Scientist: The target is the enamine deaminase RidA from Alphaproteobacteria: MIEHLTFSDGPKRVGPFSHAVKSDTYLFVTGQMPTLENEPSKLVSNDIRDQTHQVIKNLSTVLKKSNVPWENIIFVRIYLVNFQDFDIVNKIYETYFSKDKLPARTCIGVTGLAVGASIEIDLIAKT

The starting nanobody, numbered sequentially along its chain, is: QVQLQESGGGLVAAGGSLRLSCAASGNVDEIFATGWYRQAPGKERELVASINIVDKTKYADSVKGRFTISRDNAKNTVYLAMASLKPEDTAVYYCAAADFSNLGDFDDDDEENLYWGQGTQVTVSS

Structure prediction before any mutation:
């Protein structure tokens, strides 16, 4: 069974996508920008540290609204405009996960992200 | 700006329980972690427990199994439930918060970059 999840609140959608899609026991969460919850074209700041925290916050909101625990994340994809940010992002990222339950992960550099963001993250979780 | 207001401290007999509350106001959407520190007379302030925006918790070894930190997002409040209290838990308990604009980290003892409450006294009688 496939369920397309959209929420009236939380991170605003500005395009043709759902907040998440549930397929059987998996939840596929749309990539989140470091935007403020009610202002989808406004970055929290230009600082990569702030952006990383904000993306995590936005992902957490979608998971909570989907009734999926944070610890059920199984795969994470990180997209960076400036790959020199890798170590800073990793230091922040690791504070949000338990060392013995780290998800699988891909982190890659890209030429650009929407809204001029420096980081975007999407994820897959087990329901 | 973030303001923190602690409550729930007091005098309790050994083996008893208390629940501390930390209510946040101001720019609360920018908080990414909240925690409790304590400072006994003549001792250094120590981190007791923390919780972040994904509900990952940390505890000092001395309180693990007895204290529980939790969050009520609707009330912008973080709680510290303290059970099986011992006289050595006697201290002033301080709520602290880190937001996106702070460079502080609960793990690195960078207290200058945290928002702090005024503290609430917990006294455990023998």
């Amino acid at each position: 069974m496939i369920e397309h999840l959209t929420f009236s609140d939380g991170p605003k959608r500005v395009g043709p996508f759902s907040h998440a899609v549930k397929s059987d026991t998996y939840l596929f969460v749309t990539g989140q920008m470091p935007t403020l919850e009610n202002e989808p074209s406004k970055l929290v700041s230009n600082d990569i540290r702030d952006q990383t925290h904000q993306v995590i916050k936005n992902l957490s909101t979608v998971l909570k609204k989907s009734n999926v625990p944070w610890e059920n994340i199984i795969f994470v994809r990180i997209y960076l405009v400036n790959f020199q940010d890798f170590d800073i992002v990793n230091k922040i990222y690791e504070t949000y996960f338990s060392k013995d339950k780290l998800p699988a992960r891909t982190c890659i550099g890209v030429t650009g992200l929407a809204v001029g963001a420096s980081i975007e993250i999407d994820l897959i979780a087990k329901t | 700006q973030v303001q923190l207001q602690e409550s729930g401290g007091g005098l309790v007999a050994a083996g008893g329980s208390l629940r501390l509350s930390c209510a946040a106001s101001g720019n609360v959407d920018e908080i990414f972690a909240t925690g409790w520190y304590r400072q006994a007379p003549g001792k250094e302030r120590e981190l007791v427990a923390s919780i972040n925006i994904v509900d990952k918790t940390k505890y000092a070894d001395s309180v693990k199994g007895r204290f529980t930190i939790s969050r009520d997002n609707a009330k912008n409040t973080v709680y510290l439930a303290m059970a099986s209290l011992k006289p050595e838990d006697t201290a002033v308990y301080y709520c602290a918060a880190a937001d996106f604009s702070n460079l502080g980290d609960f793990d690195d003892d960078d207290e200058e970059n945290l928002y702090w409450g005024q503290g609430t006294q917990v006294t455990v009688s023998s």

Every structure and binding outcome here is a computed prediction rather than a measurement.

What does p.Asp29Ser do in the nanobody's CDR1?

Colleague: The predicted effect is neutral, so the starting design remains the parent. Asp29 hydrogen-bonds to the target's Lys57 through its backbone, which serine does equally well. The binder's Leu103 adds a backbone hydrogen bond to the target's Thr95, without apparent benefit.

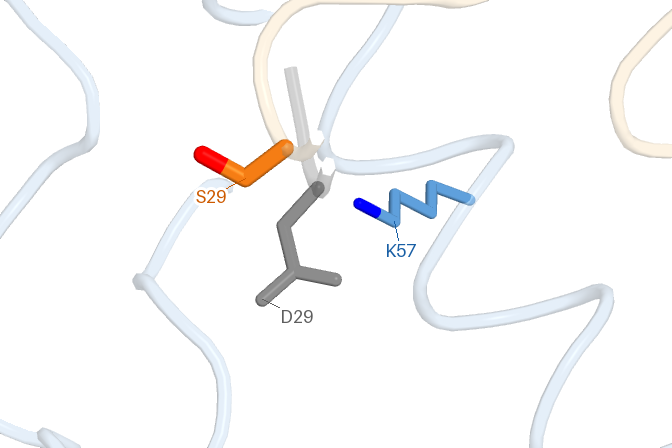
Close-up of p.Asp29Ser near Lys57, with the old side chain gray, the new one orange and target residues blue. Only one of the repeated predictions is pictured each time, with dashes for its possible hydrogen bonds; the text follows the consensus of the predictions, so the two can differ.

Scientist: What about p.Val54Leu, in CDR2?

Colleague: It comes out behind in the prediction. Val54 rests against the target's Trp70 and Tyr96, whereas the leucine mutant cannot be placed reliably on the target. The longer side chain may not fit beside those rings.

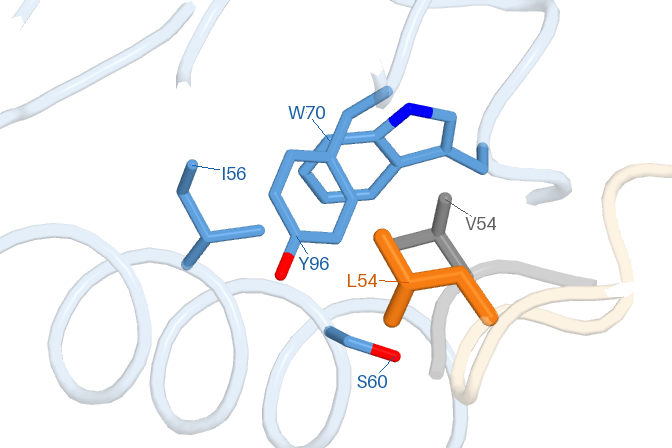
Position 54 in p.Val54Leu, with the target's Ile56, Ser60, Trp70 and Tyr96.

Scientist: And a polar residue there, p.Val54Asn?

Colleague: The predicted effect is negative, and the binding arrangement is again uncertain. Asparagine offers an amide to an aromatic surface and lacks valine's branch next to the backbone. Both shape and hydrophobicity probably matter here.

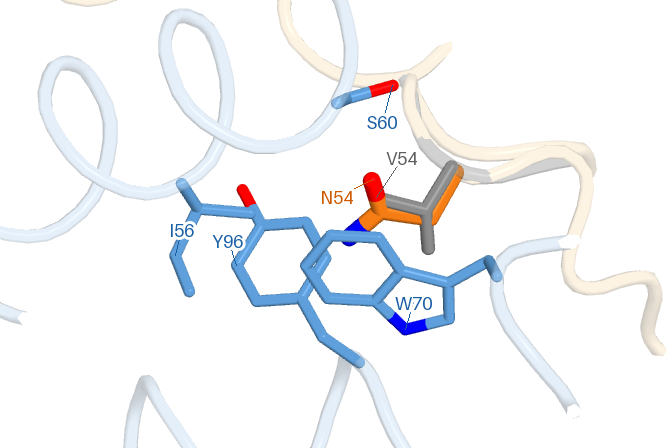
The p.Val54Asn mutant laid onto the parent's pose, beside the target's Ile56, Ser60, Trp70 and Tyr96.

Scientist: Suppose p.Glu30Gln, p.Val54Met and p.Ser101Asp come together?

Colleague: That mutant falls behind in the prediction. In the parent, Glu30 only grazes the target's Lys57, and Ser101 in CDR3 grazes its Asp50. The mutant has no dependable placement to compare. Losing valine is a plausible cause, as is putting an acid near Asp50, but the mutations can't be separated.

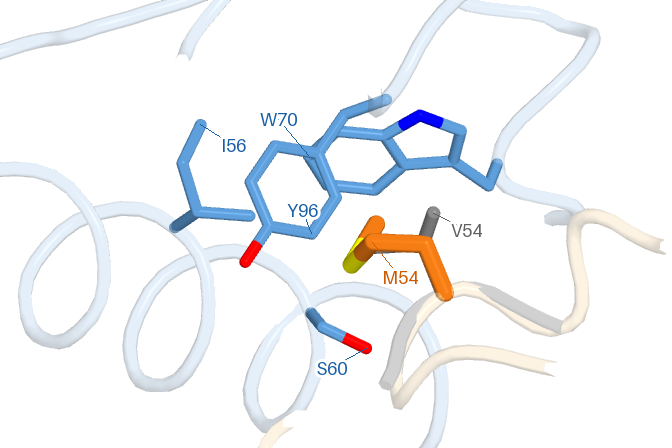
The p.Val54Met site of the combined mutant, laid onto the parent's pose near the target's Ile56, Ser60, Trp70 and Tyr96.

Scientist: How does p.Phe32Ser fare in CDR1?

Colleague: Its predicted effect is negative. Phe32 lies against the target's His53, and with serine the prediction no longer settles on a convincing complex. A small side chain presumably can't cover the histidine as a ring does.

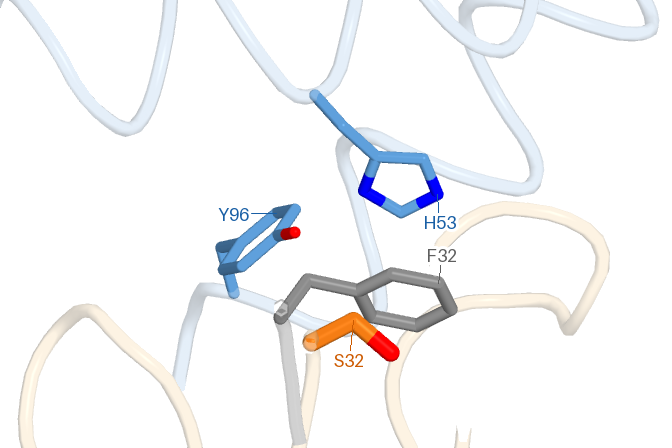
A view of p.Phe32Ser with the target's His53 and Tyr96.

Scientist: What happens with p.Phe100Tyr in CDR3?

Colleague: It comes out ahead in the prediction and becomes the parent. Tyrosine keeps phenylalanine's contacts with the target's Val44, Asp50 and His53 and adds a hydrogen bond to Gln54. Elsewhere, the binder's Leu103 settles against the target's Lys91, while its Ile53 loses a backbone hydrogen bond to the target's Ser60. The likely advantage is a polar group added without sacrificing the ring.

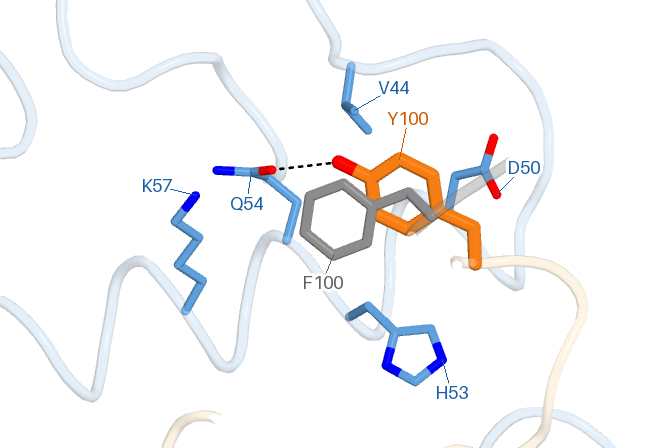
The p.Phe100Tyr site among the target's Val44, Asp50, His53, Gln54 and Lys57.

Scientist: Further along CDR3, what does p.Asp110Val do?

Colleague: The predicted effect is positive, and the valine is carried forward. Neither residue makes lasting contact with the target, so the interface doesn't explain the gain. Removing a charge from this very acidic stretch might alter how the loop sits.

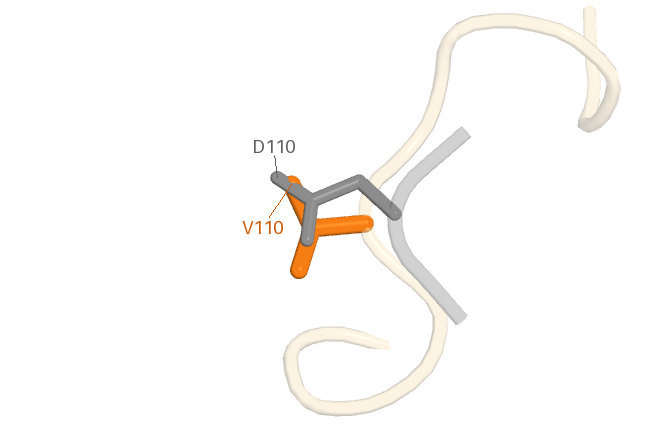
Close-up of p.Asp110Val, with no target residue near enough to draw.

Scientist: And its neighbour, p.Glu112Asp?

Colleague: This one ends up behind in the prediction. Position 112 stays clear of the target with either acid, but the binder's Leu103 loses its contact with the target's Lys91. Shortening the side chain may shift the loop indirectly.

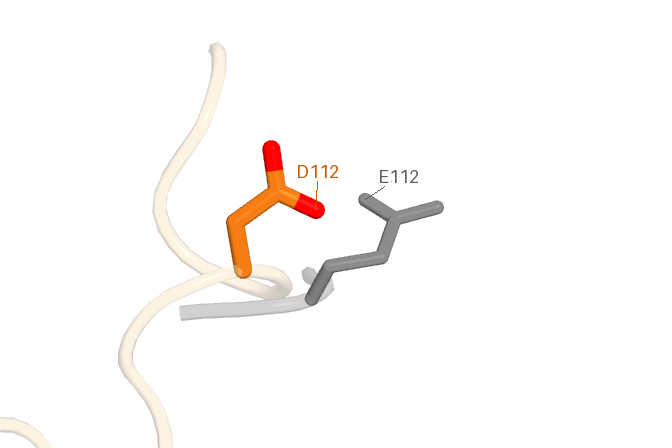
Close-up of p.Glu112Asp, with no target residue in drawing range.

Scientist: Back in CDR2, what about p.Asn52Thr?

Colleague: The predicted effect is strongly negative. Asn52 hydrogen-bonds to the backbone of the target's Thr95 and lies against Tyr96, while the threonine mutant has no trustworthy docking position. Threonine is polar too, but it is shorter and branched, so it probably can't reproduce the amide's geometry.

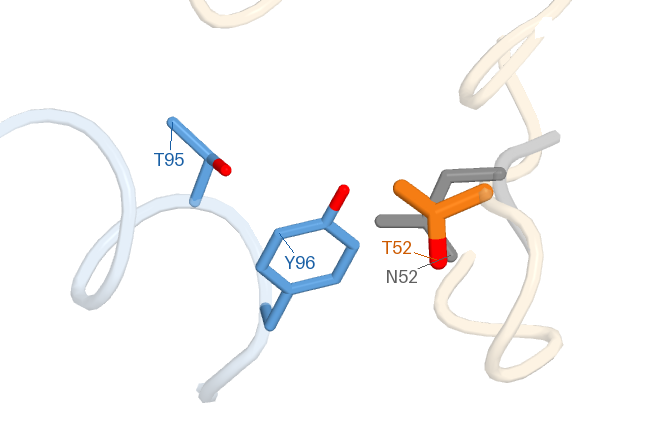
Position 52 in p.Asn52Thr, beside the target's Thr95 and Tyr96.

Scientist: The target's Asp50 is close to position 100. How does p.Tyr100Lys do?

Colleague: It comes out behind in the prediction, so tyrosine stays. Lysine lies along the target's Val44, Asp50 and His53, but shows no salt bridge and loses the hydrogen bond to Gln54. The binder's Leu103 also trades a backbone hydrogen bond to the target's Thr95 for contact with Ile92. A hydrogen-bonding ring seems to suit this site better than a flexible, charged chain.

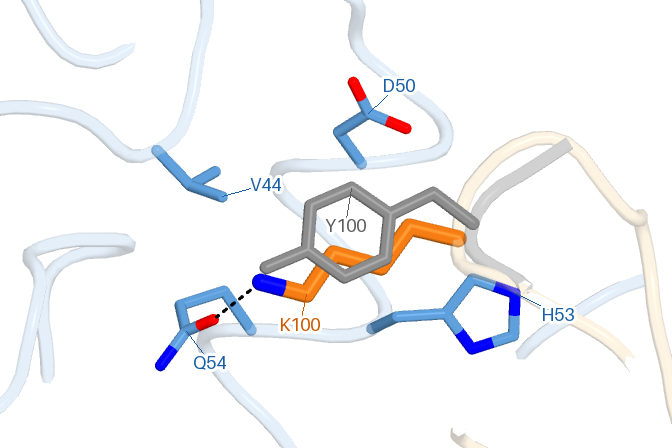
The p.Tyr100Lys site with the target's Val44, Asp50, His53 and Gln54.

Scientist: Next door, what is the effect of p.Ser101Glu?

Colleague: Negative, in the prediction. In this parent, serine just brushes the target's Arg49, whereas glutamate brings a like charge close to Asp50. The binder's Asn52 loses its hold on the target's Thr95 and Tyr96, and Tyr100 leaves Val44. There is a new salt bridge from the binder's Asp55 to the target's Lys64, and a hydrogen bond from Tyr100 to Asp50, but these apparently don't compensate. Repulsion may be displacing the binder.

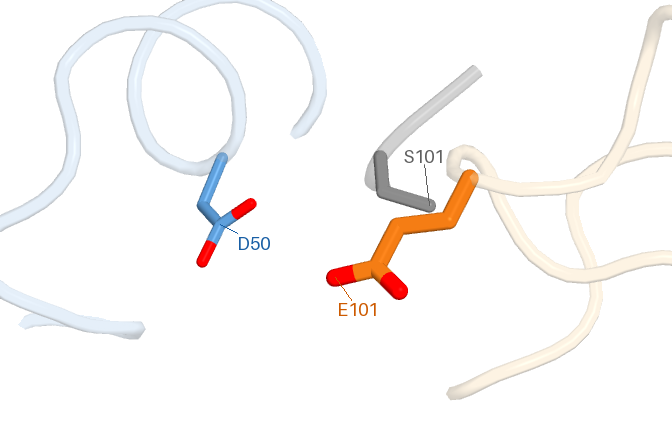
A view of p.Ser101Glu next to the target's Asp50.

Scientist: What about p.Ile53Leu in CDR2?

Colleague: The prediction puts it ahead, making it the new parent. Both side chains nestle against the target's Ile56, Lys57 and Tyr96. The binder's Phe32 now also touches Tyr96, and Tyr100 leans against Gln54. On the other hand, position 53 loses a backbone hydrogen bond to the target's Lys64, the binder's Asp29 loses a salt bridge with Lys57, and its Glu30 approaches the like-charged Asp50. Leucine's shape may let the neighbouring rings fit more closely, outweighing those costs.

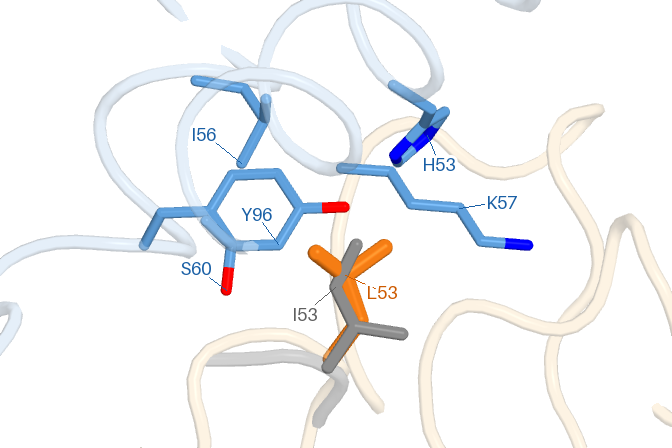
The p.Ile53Leu site among the target's His53, Ile56, Lys57, Ser60 and Tyr96.

Scientist: How do p.Phe32His, p.Asp107Thr and p.Glu111Gln do together?

Colleague: Their combined predicted effect is positive, and all are carried forward. His32 keeps a ring against the target's His53 and hydrogen-bonds to Tyr96, which phenylalanine only touched. In CDR3, Thr107 gives up aspartate's marginal contact with the target's Lys91, and position 111 remains out of contact. The binder's Leu103 leaves the target's Arg49 and gains Thr95, while Ser101 and Asn102 lose backbone hydrogen bonds to the target's Arg49 and His53, respectively. The new hydrogen bond or the less acidic loop could be helping, but no single mutation can be credited.

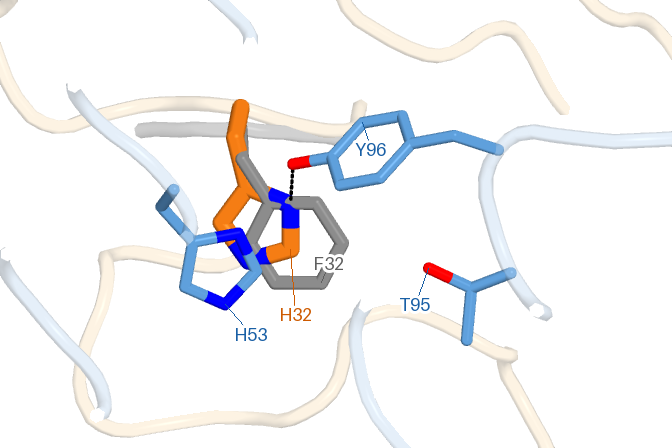
The p.Phe32His site of the combined mutant, with the target's His53, Thr95 and Tyr96.

Scientist: What if CDR3 loses another acid, through p.Asp99Thr?

Colleague: That mutant comes out far behind in the prediction, with no reliable placement on the target. Asp99 has no persistent target contact, so contacts don't account for this. It may support the loop that presents Tyr100. The acids in CDR3 evidently aren't all dispensable.

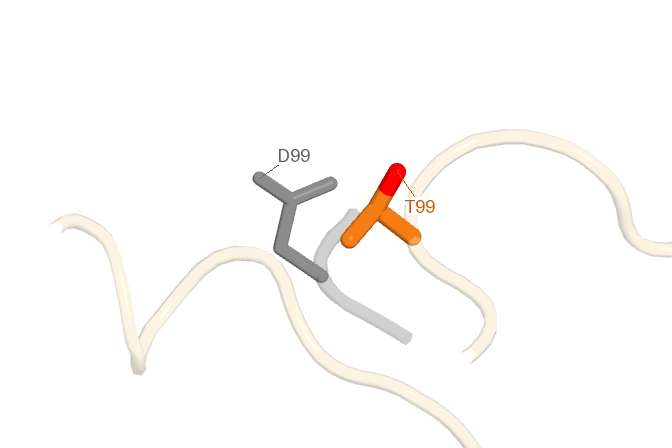
Close-up of p.Asp99Thr, with no target residue close enough to show.

Scientist: And p.Leu114Ala, near the end of that loop?

Colleague: The predicted effect is negative. Neither leucine nor alanine engages the target, so the interface offers no explanation. The larger side chain might help brace CDR3 against the rest of the nanobody.

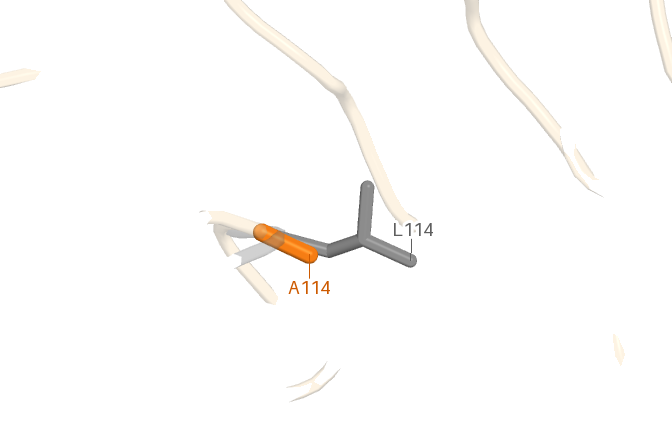
Close-up of p.Leu114Ala, with no target residue nearby to draw.

Scientist: What does p.Gly104Pro do to CDR3?

Colleague: It lands far behind in the prediction. Proline touches the target's Ile92 and Thr95, where glycine had no steady contact. However, the binder's Leu103 loses Thr95, and His32 loses its hydrogen bond to the target's Tyr96. Proline restricts the backbone, so it may force a loop shape that disturbs more useful contacts than it adds.

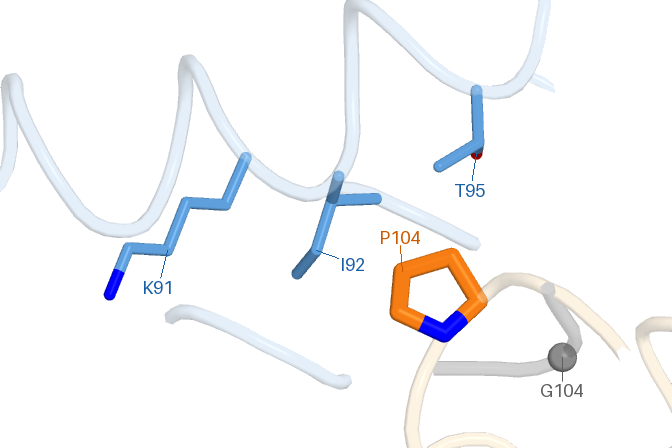
Position 104 in p.Gly104Pro, with the target's Lys91, Ile92 and Thr95.

Scientist: And proline one position earlier, p.Leu103Pro?

Colleague: Here the predicted effect is strongly negative. Leucine spans the target's Lys91, Ile92 and Thr95, whereas proline meets Ile88 and Ile92. The binder's Asp105 moves against Thr95, and the hydrogen bond from His32 to the target's Tyr96 disappears. Both the loss of leucine's reach and the stiffer backbone could contribute.

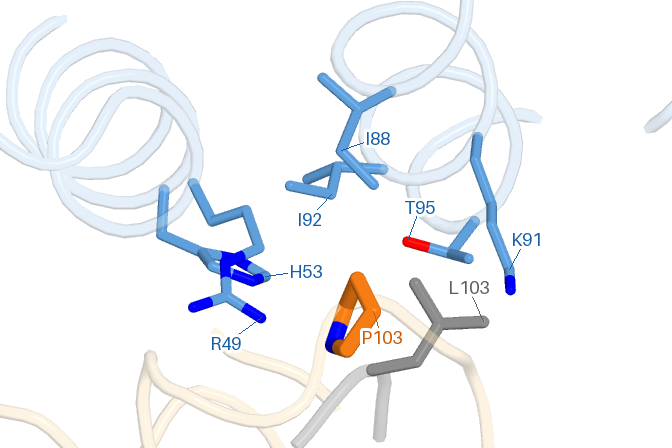
The p.Leu103Pro site with the target's Arg49, His53, Ile88, Lys91, Ile92 and Thr95.

Scientist: What about combining p.Glu30Lys, p.Gly104Pro and p.Asp105Glu?

Colleague: The mutant comes out behind in the prediction, so none is kept. Lys30 replaces a like-charge encounter with a salt bridge to the target's Asp50, and also touches Val44. Pro104 and Glu105 both gain contact with the target's Thr95. Yet the binder's Leu103 loses Lys91 and Ile92, and His32 again loses its hydrogen bond to Tyr96. The setback is smaller than with p.Gly104Pro alone, so the other mutations may offset some harm, but neither is isolated.

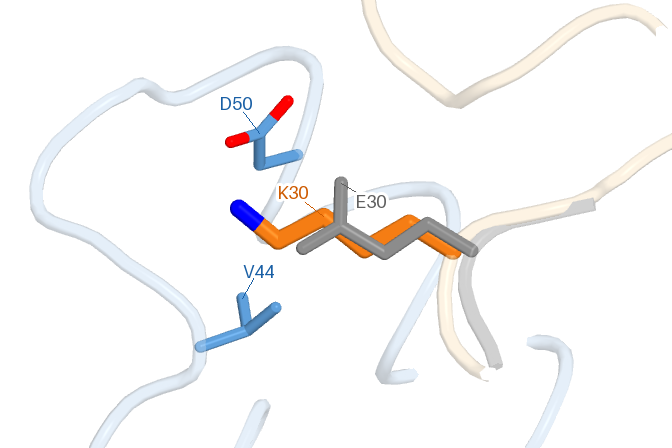
The p.Glu30Lys site of the combined mutant, beside the target's Val44 and Asp50.

Scientist: Which design is best overall?

Colleague: The one carrying p.Phe32His, p.Ile53Leu, p.Phe100Tyr, p.Asp107Thr, p.Asp110Val and p.Glu111Gln. It comes out far ahead of the start in the prediction, with moderate confidence in its modelled interface.

Its sequence is: QVQLQESGGGLVAAGGSLRLSCAASGNVDEIHATGWYRQAPGKERELVASINLVDKTKYADSVKGRFTISRDNAKNTVYLAMASLKPEDTAVYYCAAADYSNLGDFTDDVQENLYWGQGTQVTVSS

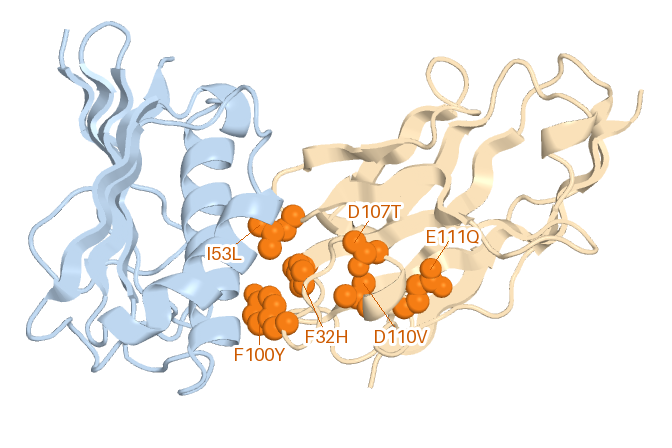
The whole final complex, with the target pale blue, the binder pale orange and side chains that differ from the start as orange spheres.

Scientist: So what does this target want from a binder?

Colleague: The predictions favor compact hydrophobic side chains in CDR2, with Leu53 against the target's Ile56, Lys57 and Tyr96, and Val54 against Trp70 and Tyr96. Beside them, Asn52 supplies an amide for the target's Thr95 backbone. The binder's Lys56 also bonds to the target's backbone, at Thr95 and Phe97, and Asp55 pairs with its Lys64, though neither binder position is varied here.

Around the target's His53, they favor rings that can hydrogen-bond. Tyr100 reaches Gln54, and His32 reaches Tyr96, although the histidine is supported only in combination. In CDR3, they favor Leu103 across the target's Lys91, Ile92 and Thr95, followed by a flexible Gly104.

They disfavor longer or polar replacements for Val54, threonine at 52, serine at 32, lysine at 100, an acid at 101 near the target's Asp50, and proline at 103 or 104. Away from the interface, they favor valine over aspartate at 110, while keeping Asp99, Glu112 and Leu114.